How does an antibody grip a surface made largely of loops, where small greasy patches lie among charged side chains and exposed backbone? Each polar group it covers gives up water and needs a partner in return. That was the problem posed by this site on a DUF4352 domain-containing protein from Mycobacterium.

The target sequence was: MRRNTALAWILVALAASGCLGARHASAPSINDEVRVGELAFTVTSINLGVPATGHRTVQGVFHVVNLMVQNKGDRPRSVFCQDQTLRDPAGKRYTNVANIESPGDLVRIDPGAKVLVKCAFDVPSGTLPAAIELRDSPYSRGVTVRLLGGG

The starting antibody Fv was: VH: QVQLVQSGAEVKKPGASVKVSCKASGYISVTTSFHWVRQAPGQGLEWMGRILFLLGVTKYAPRLQDRVTMTRDTSTSTVYMELSSLRSEDTAVYYCARSESKSRRGYSTMAYWGQGTTVTVSS VL: DVVMTQSPLSLPVTLGQPASISCKSSQSLDDDDGNTELNWFQQRPGQSPRRLIYKVSNRSSGVPDRFSGSGSGTDFTLKISRVEAEDVGVYYCMQDATLPLTFGQGTRLEIK

The predicted pose of the binder on its target:
């Protein structure tokens, strides 16, 4: 019935407890905070099918993934939408993406700060966004967050 | 070859509005953005804002956000900057400039500039 | 807002001699990812600005190698190894690490 609060407390206990959950038993999803290096990412929402104009360089529609990103480190860090990968249910990867909140695509985050990052993925019309792979650099393995399932 | 061609000079009275256009040639991507920068006579450069071309999303300088509007027409590859409630202090040359990002290290800020549009605000 | 302060504001230089322009930001522009968003622009008399240097030290296409940029943190420098007559104009630094984007006041380079 009201299990969201209990699940939130289990996840909040990650600071003190060992890993109670099995691996992948509770894979991260929307609203779960994940740690990638010194950055903490939370996918707060996704806006599907934002209309593209008829310009030749756009293949379909935009899926806008909204991220809250916190720098947990003691030095300035950056996040870059083009380091992130959107996947459909078949595992197909989409990386044609722009940041719509910053002066360029890199977002500087000072120690302890949180910023809103909006990554707009150009995808074929009808693409279902199953997951996003979140990275703090182009070279990290990153963390996968599920976008489909539950509601 | 990327080129930015701006509309011609304008003379306006205080309280009016002006709309300057900037037509882009060349390839446009999801990361292509256009900035507007103005320069009053004998003064330095002032950033006014930018528009992300394909999405139409804007960010404005806080000192101008109540008076500036940036729009685009994707069918003609043209961006527009409109400044309302003009004052004599708005007399300046208005430039558009193009930025692009291809990778983490490939951000190309304001690599291409238009020729400028002189706007004169006088009684 | 990040304040960008240039010095000198006026720079008379003998033709063929080196020139150096300082730009200081009111806060660090560095990040640990190696991306320092400090840029240099040249505006020749009667012309639009032209980008010379991006990300501290990268020359834009077509910019002669006598132009070089350096610096980190809050302190940045543009150098011209041998000033030529075509280098007359105003030089601006600009940060695009945070909004609003901000320019320095400009340094007017003249041949004496």
């Amino acid at each position: 019935m009201r299990r969201n609060t209990a699940l939130a407390w289990i996840l909040v206990a990650l600071a003190a407890s060992g890993c109670l959950g099995a691996r992948h038993a509770s894979a991260p999803s929307i609203n779960d905070e994940v740690r990638v290096g010194e950055l903490a990412f939370t996918v707060t929402s996704i806006n599907l099918g934002v209309p593209a104009t008829g310009h030749r360089t756009v293949q379909g529609v935009f899926h806008v993934v909204n991220l809250m990103v916190q720098n947990k480190g003691d030095r300035p860090r950056s996040v870059f939408c083009q380091d992130q990968t959107l996947r459909d249910p078949a595992g197909k990867r989409y990386t044609n993406v722009a940041n719509i909140e910053s002066p360029g695509d890199l977002v500087r985050i000072d120690p302890g700060a949180k910023v809103l990052v909006k990554c707009a993925f150009d995808v074929p019309s009808g693409t279902l966004p199953a997951a996003i792979e979140l990275r703090d650099s182009p070279y990290s393995r990153g963390v996968t967050v599920r976008l489909l399932g539950g509601g | 070859q990327v080129q930015l061609v701006q509309s011609g000079a304008e003379v306006k009275k205080p309280g009016a509005s002006v709309k300057v256009s900037c037509k882009a040639s060349g390839y446009i991507s999801v990361t292509t953005s256009f900035h507007w920068v103005r320069q009053a006579p004998g003064q330095g450069l002032e950033w006014m804002g930018r528009i992300l071309f394909l999405l139409g999303v804007t960010k404005y300088a806080p000192r101008l956000q109540d008076r500036v509007t940036m729009t685009r027409d994707t069918s003609t590859s043209t961006v527009y900057m409109e400044l309302s409630s003009l004052r004599s202090e708005d007399t300046a040359v208005y430039y558009c400039a193009r930025s692009e990002s291809k990778s983490r290290r490939g951000y190309s800020t304001m690599a291409y500039w238009g020729q400028g549009t002189t706007v004169t605000v006088s009684s | 807002d990040v304040v960008m302060t240039q010095s000198p504001l006026s720079l008379p230089v003998t033709l063929g001699q080196p020139a150096s322009i300082s730009c200081k930001s009111s806060q660090s522009l560095d990040d640990d990812d190696g991306n320092t968003e400090l840029n240099w622009f040249q505006q020749r008399p009667g012309q639009s600005p032209r980008r010379l240097i991006y990300k501290v030290s990268n020359r834009s296409s077509g910019v002669p190698d006598r132009f070089s940029g350096s610096g980190s943190g809050t302190d940045f420098t543009l150098k011209i190894s041998r000033v030529e007559a075509e280098d007359v104009g105003v030089y601006y630094c600009m940060q695009d690490a945070t909004l609003p984007l901000t320019f320095g006041q400009g340094t007017r380079l003249e041949i004496k």

Every complex here was modeled, so the binding outcomes are predictions and were never measured. I number residues sequentially along each chain and label the antibody's as heavy or light; the others belong to the target.

The first variant changed light L to F at position 99, in CDR-L3, and was predicted to bind more tightly than the start. Leucine had rested against target P103, while phenylalanine covered both S102 and P103. Aromatic rings sit well against proline, which may have outweighed the loss of light D31's contact with P76. The mutation was kept.

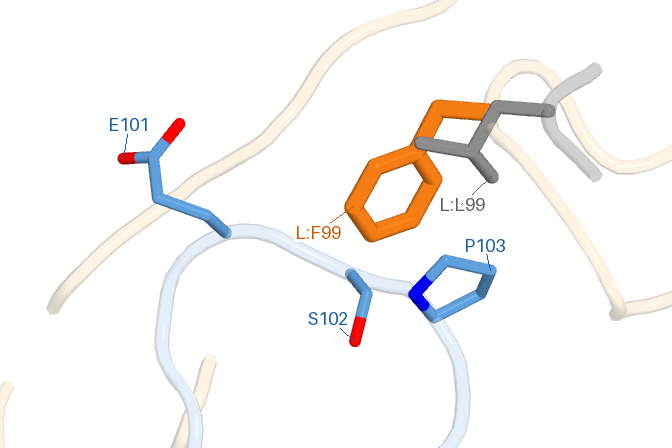
Light L to F at position 99 beside target E101, S102 and P103, with the old side chain gray, the new one orange and target residues blue. These views use one predicted model apiece and draw its polar contacts as dashes; the text follows the consensus of the predictions, so the two can differ.

Heavy V to A at position 30 gave weaker predicted binding. This CDR-H1 valine had nestled among target F62, N96, V97, A98 and D122, whereas alanine reached only N96 and V97. Removing two methyl groups probably left a partly hydrophobic patch underfilled.

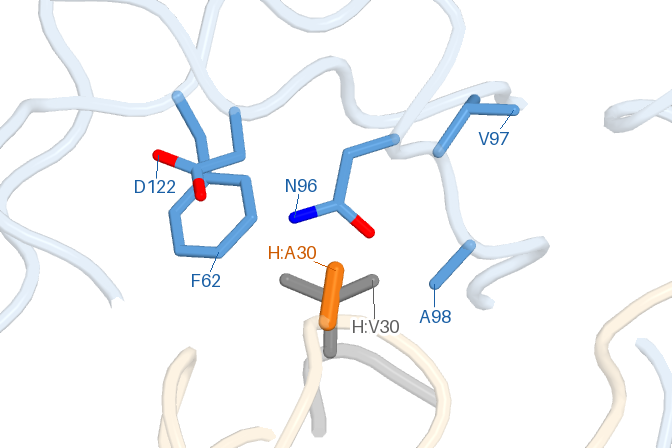
Heavy V to A at position 30, with target F62, N96, V97, A98 and D122.

With heavy L to D at position 52, in CDR-H2, the design was predicted to bind far more weakly. Leucine had lain against target I100. Aspartate met P103 instead, neighboring contacts shifted, and heavy R50 lost its hydrogen bond to the S102 backbone. A carboxylate is costly to strip of water and was probably a poor partner for the isoleucine.

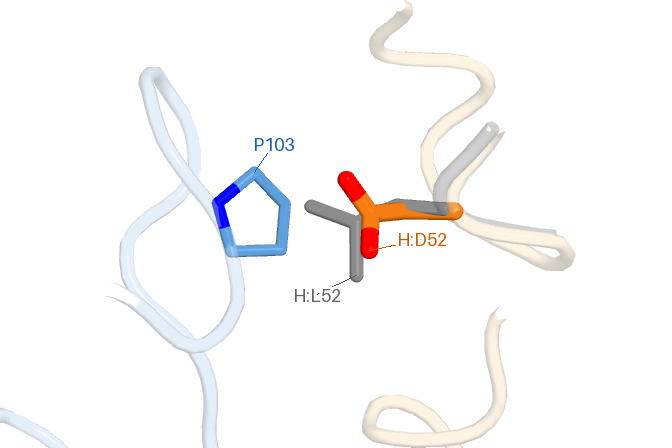
Heavy L to D at position 52 near target P103, with the old binder laid onto the new pose.

The next variant combined heavy L to T at position 52 with heavy Y to T at position 107, and was predicted to bind far more weakly. It removed the leucine that covered target I100 and a CDR-H3 tyrosine that touched G104 and hydrogen-bonded to the P103 backbone. The antibody could not be placed reliably, so I can neither describe new contacts nor divide the blame.

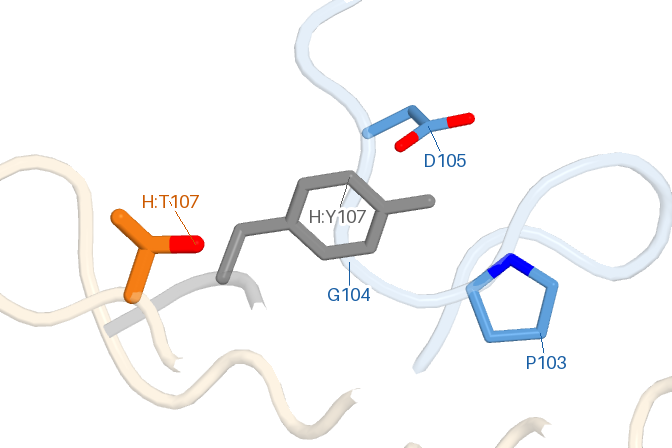
Heavy Y to T at position 107, with target P103, G104 and D105.

Changing heavy R to I at position 104 weakened predicted binding. From CDR-H3, arginine had formed a salt bridge with target D83 while lying against F80, L106 and P138. Isoleucine only grazed F80 and D105. Despite its greasy lining, this spot seemed to call for length and a positive tip.

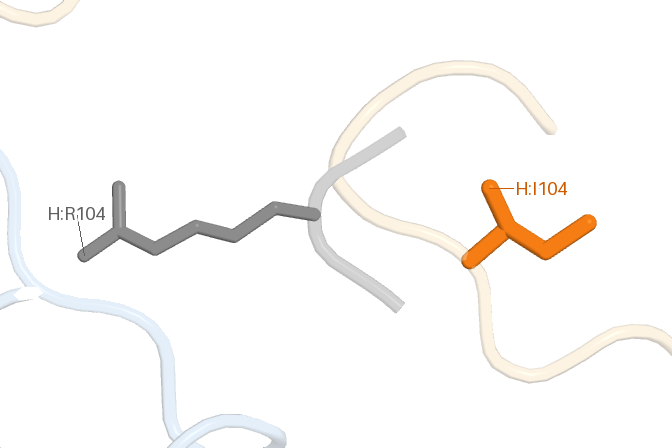
Heavy R to I at position 104, with the old binder laid onto the new pose.

Heavy K to Y at position 59 left predicted binding about the same. The CDR-H2 lysine had made a salt bridge with target E101, and tyrosine found no lasting contact. Perhaps that charge pair earned little more than it paid to displace water. Lysine stayed.

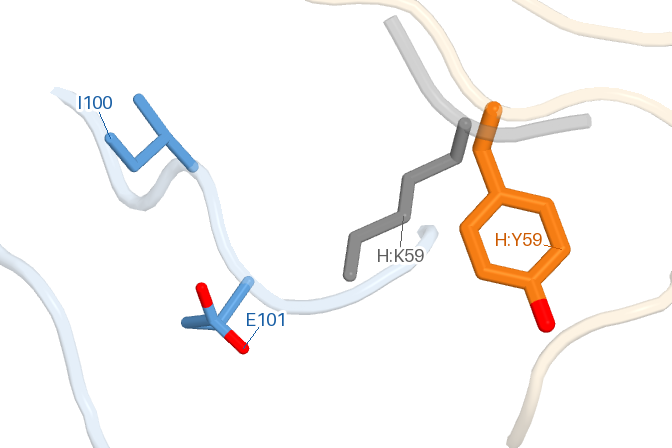
Heavy K to Y at position 59, with target I100 and E101.

A variant pairing heavy I to F at position 28 with light D to P at position 33 was predicted to bind more tightly. The contacts did not explain why. Neither residue at heavy 28 touched the target consistently in this comparison, and the CDR-L1 proline gave up aspartate's faint contact with target S78. Both mutations entered the best design so far, and neither could be credited alone.

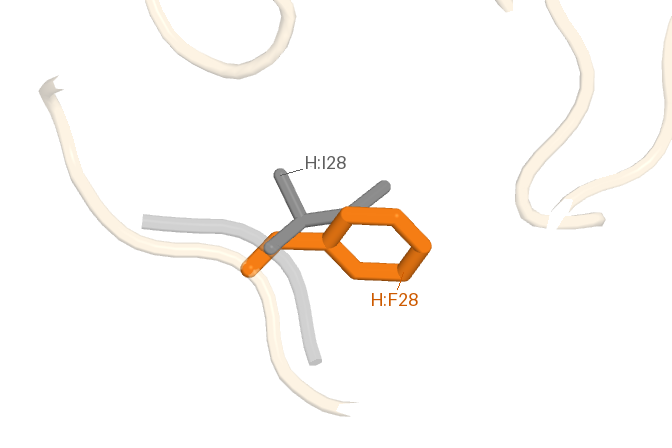
Heavy I to F at position 28, with no target residue close enough to be drawn.

Heavy T to S at position 31 produced a variant predicted to bind more weakly. Threonine had sat against target A98, while serine merely brushed Q82, A98 and D105. Both carry a hydroxyl, so the missing methyl group was the likely cause.

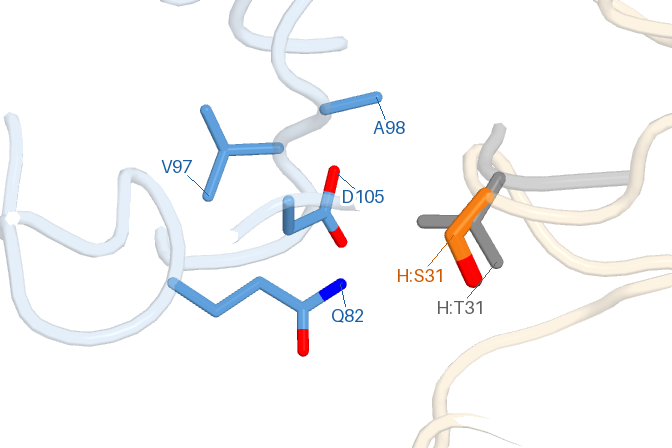
Heavy T to S at position 31, with target Q82, V97, A98 and D105.

After heavy Y to L at position 107, predicted binding was weaker. Tyrosine's hydrogen bond to the target P103 backbone and its contact with G104 disappeared, and leucine held on to nothing. Heavy S101 and heavy R104 gained contacts, but apparently not enough to replace the reach of the ring and its hydroxyl.

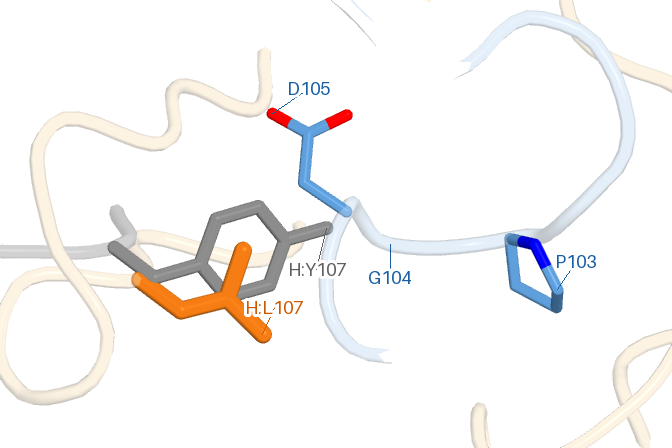
Heavy Y to L at position 107, with target P103, G104 and D105.

Light D to M at position 96, in CDR-L3, made little difference to predicted binding. Aspartate had skimmed target P103 and G104, and methionine settled against P103. However, heavy Y107 let go of that loop and heavy K59 lost its salt bridge, so gains and losses may have canceled. The mutation was dropped.

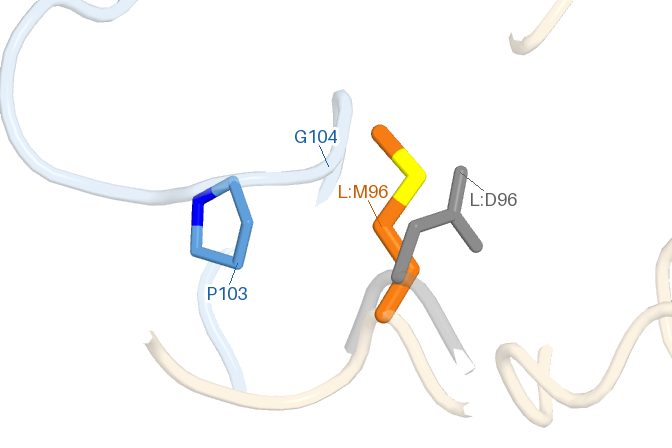
Light D to M at position 96, with target P103 and G104.

With heavy S to R at position 33, the antibody was predicted to bind more tightly. The CDR-H1 serine had made no stable contact. Arginine reached target G104, hydrogen-bonded to the backbone of N99 and P103, and formed a salt bridge with D105. A loop offering carbonyl oxygens beside an acid plausibly suited its positive, hydrogen-donating tip. This became the best design so far.

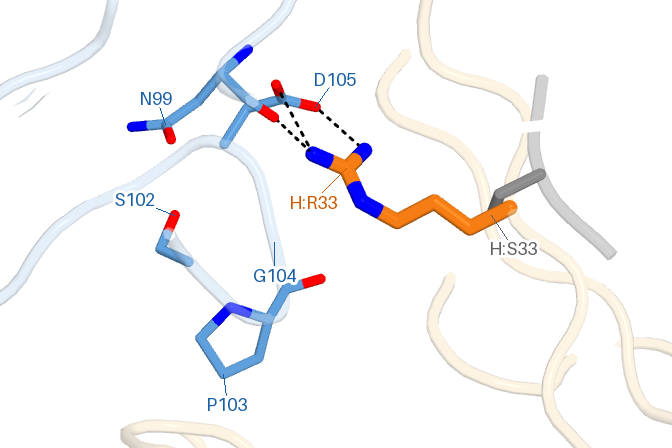
Heavy S to R at position 33, with target N99, P103, G104 and D105.

Predicted binding held roughly level after light D to V at position 31. The CDR-L1 aspartate had hydrogen-bonded to target S78 and touched R108. Valine lay against L106 and R108, while neighboring light D32 took up a hydrogen bond to the S78 side chain, possibly compensating. Aspartate was retained.

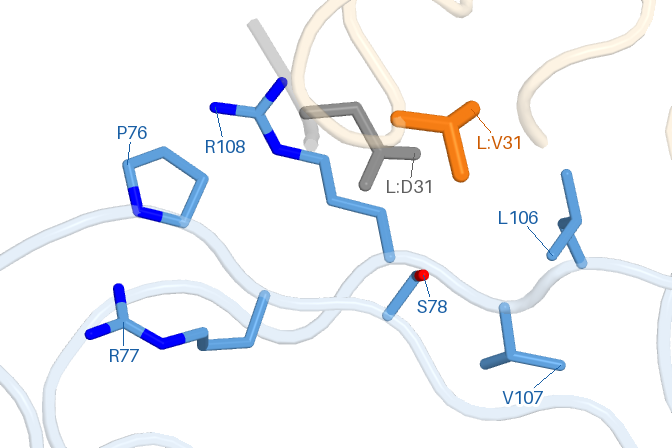
Light D to V at position 31, with target residues including S78, L106 and R108.

The variant with heavy R to A at position 33 was predicted to bind more weakly. Alanine kept neither the backbone hydrogen bonds to target N99 and P103 nor the salt bridge to D105. Like serine, it appeared too short to reach the loop, and arginine stayed.

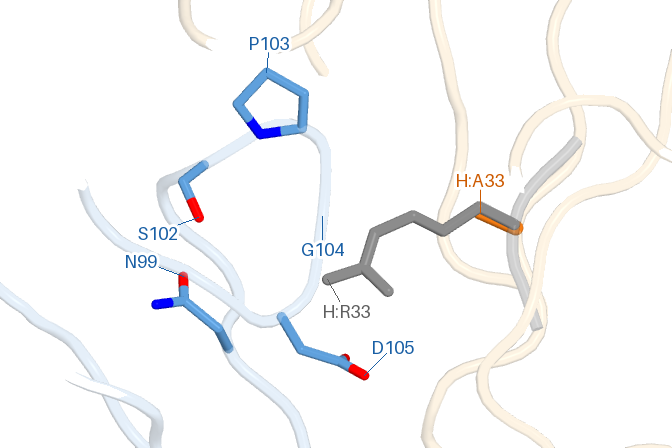
Heavy R to A at position 33, with target N99, P103, G104 and D105.

Light F to G at position 99 led to tighter predicted binding. Glycine hardly touched target P103, where phenylalanine had covered it and S102. But heavy W47 and heavy R50 now pressed against P103, and that arginine also hydrogen-bonded to its backbone. My inference is that phenylalanine fitted better than leucine, yet having no side chain did better still by letting the loop settle against the heavy chain. Glycine was carried forward.

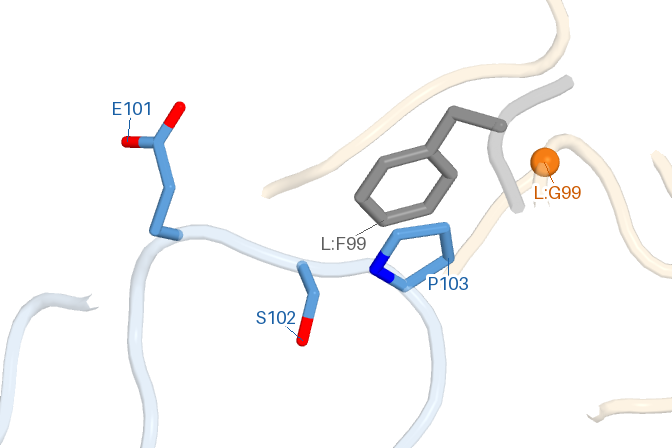
Light F to G at position 99, with target E101, S102 and P103.

Together, heavy L to F at position 54 and light A to Q at position 97 gave a variant predicted to bind more weakly. Phenylalanine added target T57 to leucine's contacts with H55 and V58, and glutamine touched R108 as alanine had. Elsewhere, heavy L55 parted from A120, heavy T74 from H55, and light E37 from L106. Extra bulk may have disturbed the fit, though either mutation could have been responsible.

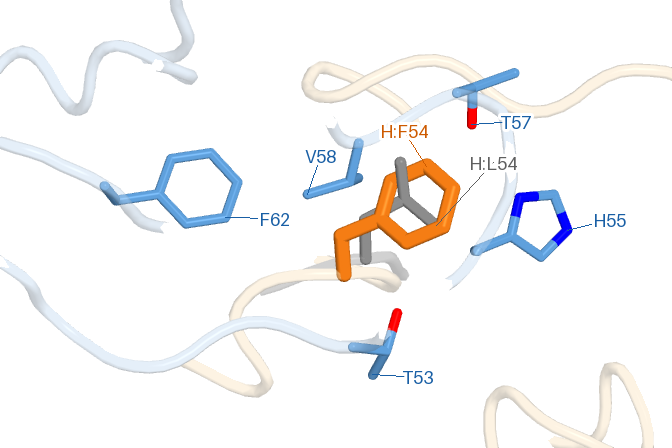
Heavy L to F at position 54, with target residues including H55, T57 and V58.

For light G to W at position 99, the prediction was weaker binding. Unlike glycine, tryptophan covered target S102 and P103 and hydrogen-bonded to the E101 backbone. Yet heavy W47 lost P103, and heavy R50 lost its bonds to the backbone of I100 and P103. The large ring seemed to win its own contacts at the expense of more useful ones.

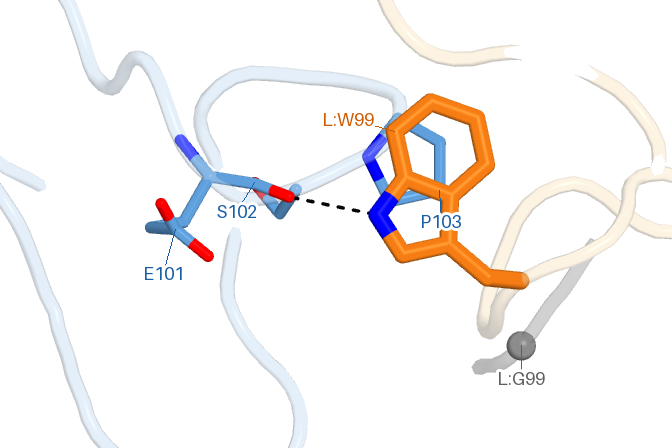
Light G to W at position 99, with target E101, S102 and P103.

A variant with light D to G at position 30 was predicted to bind about as tightly as the best design so far. Aspartate's backbone had hydrogen-bonded to target R108, whereas glycine only brushed P76 and R108. A new backbone hydrogen bond between light A97 and R108 may have offset the loss. The mutation was not kept.

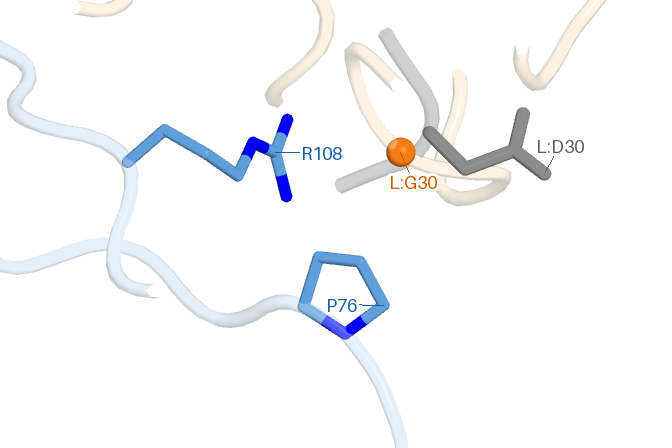
Light D to G at position 30, with target P76 and R108.

The best design overall was therefore the one that introduced light G99, which also carried heavy F28, heavy R33 and light P33. It was predicted to bind far more tightly than the start, with a confidently modeled interface. In that model, heavy F28 did meet target H55, and its backbone hydrogen-bonded to T57.

Its sequence was: VH: QVQLVQSGAEVKKPGASVKVSCKASGYFSVTTRFHWVRQAPGQGLEWMGRILFLLGVTKYAPRLQDRVTMTRDTSTSTVYMELSSLRSEDTAVYYCARSESKSRRGYSTMAYWGQGTTVTVSS VL: DVVMTQSPLSLPVTLGQPASISCKSSQSLDDDPGNTELNWFQQRPGQSPRRLIYKVSNRSSGVPDRFSGSGSGTDFTLKISRVEAEDVGVYYCMQDATGPLTFGQGTRLEIK

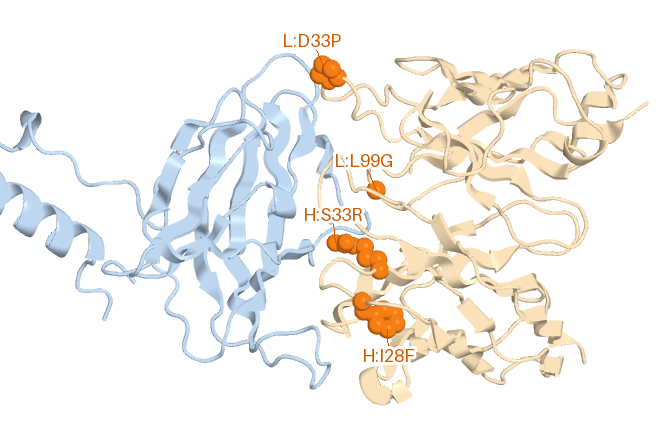
The whole final complex, with the target pale blue, the binder pale orange and side chains that differ from the start as orange spheres.

So what did this target want from a binder? The predictions favored long, positive side chains at heavy 33 and heavy 104, pairing with target D105 and D83 while bonding to nearby backbone. They favored hydrophobic packing from valine at heavy 30 near F62 and V97, threonine at heavy 31 against A98, and leucine at heavy 52 against I100. Tyrosine was preferred to leucine at heavy 107, although its contacts did not persist in the final model. At light 99 glycine did best, apparently leaving room for heavy W47 and heavy R50 to hold P103. Heavy F28 and light P33 were favored as a pair, while heavy 59 and light 30, 31 and 96 tolerated the replacements tried.

The predictions argued against trimming the side chains at heavy 30 and 31, placing an acid at heavy 52, or giving up the arginines at heavy 33 and 104. They also argued against bulk at light 99, where a side chain could touch more of the target while the antibody as a whole seemed to fit less well.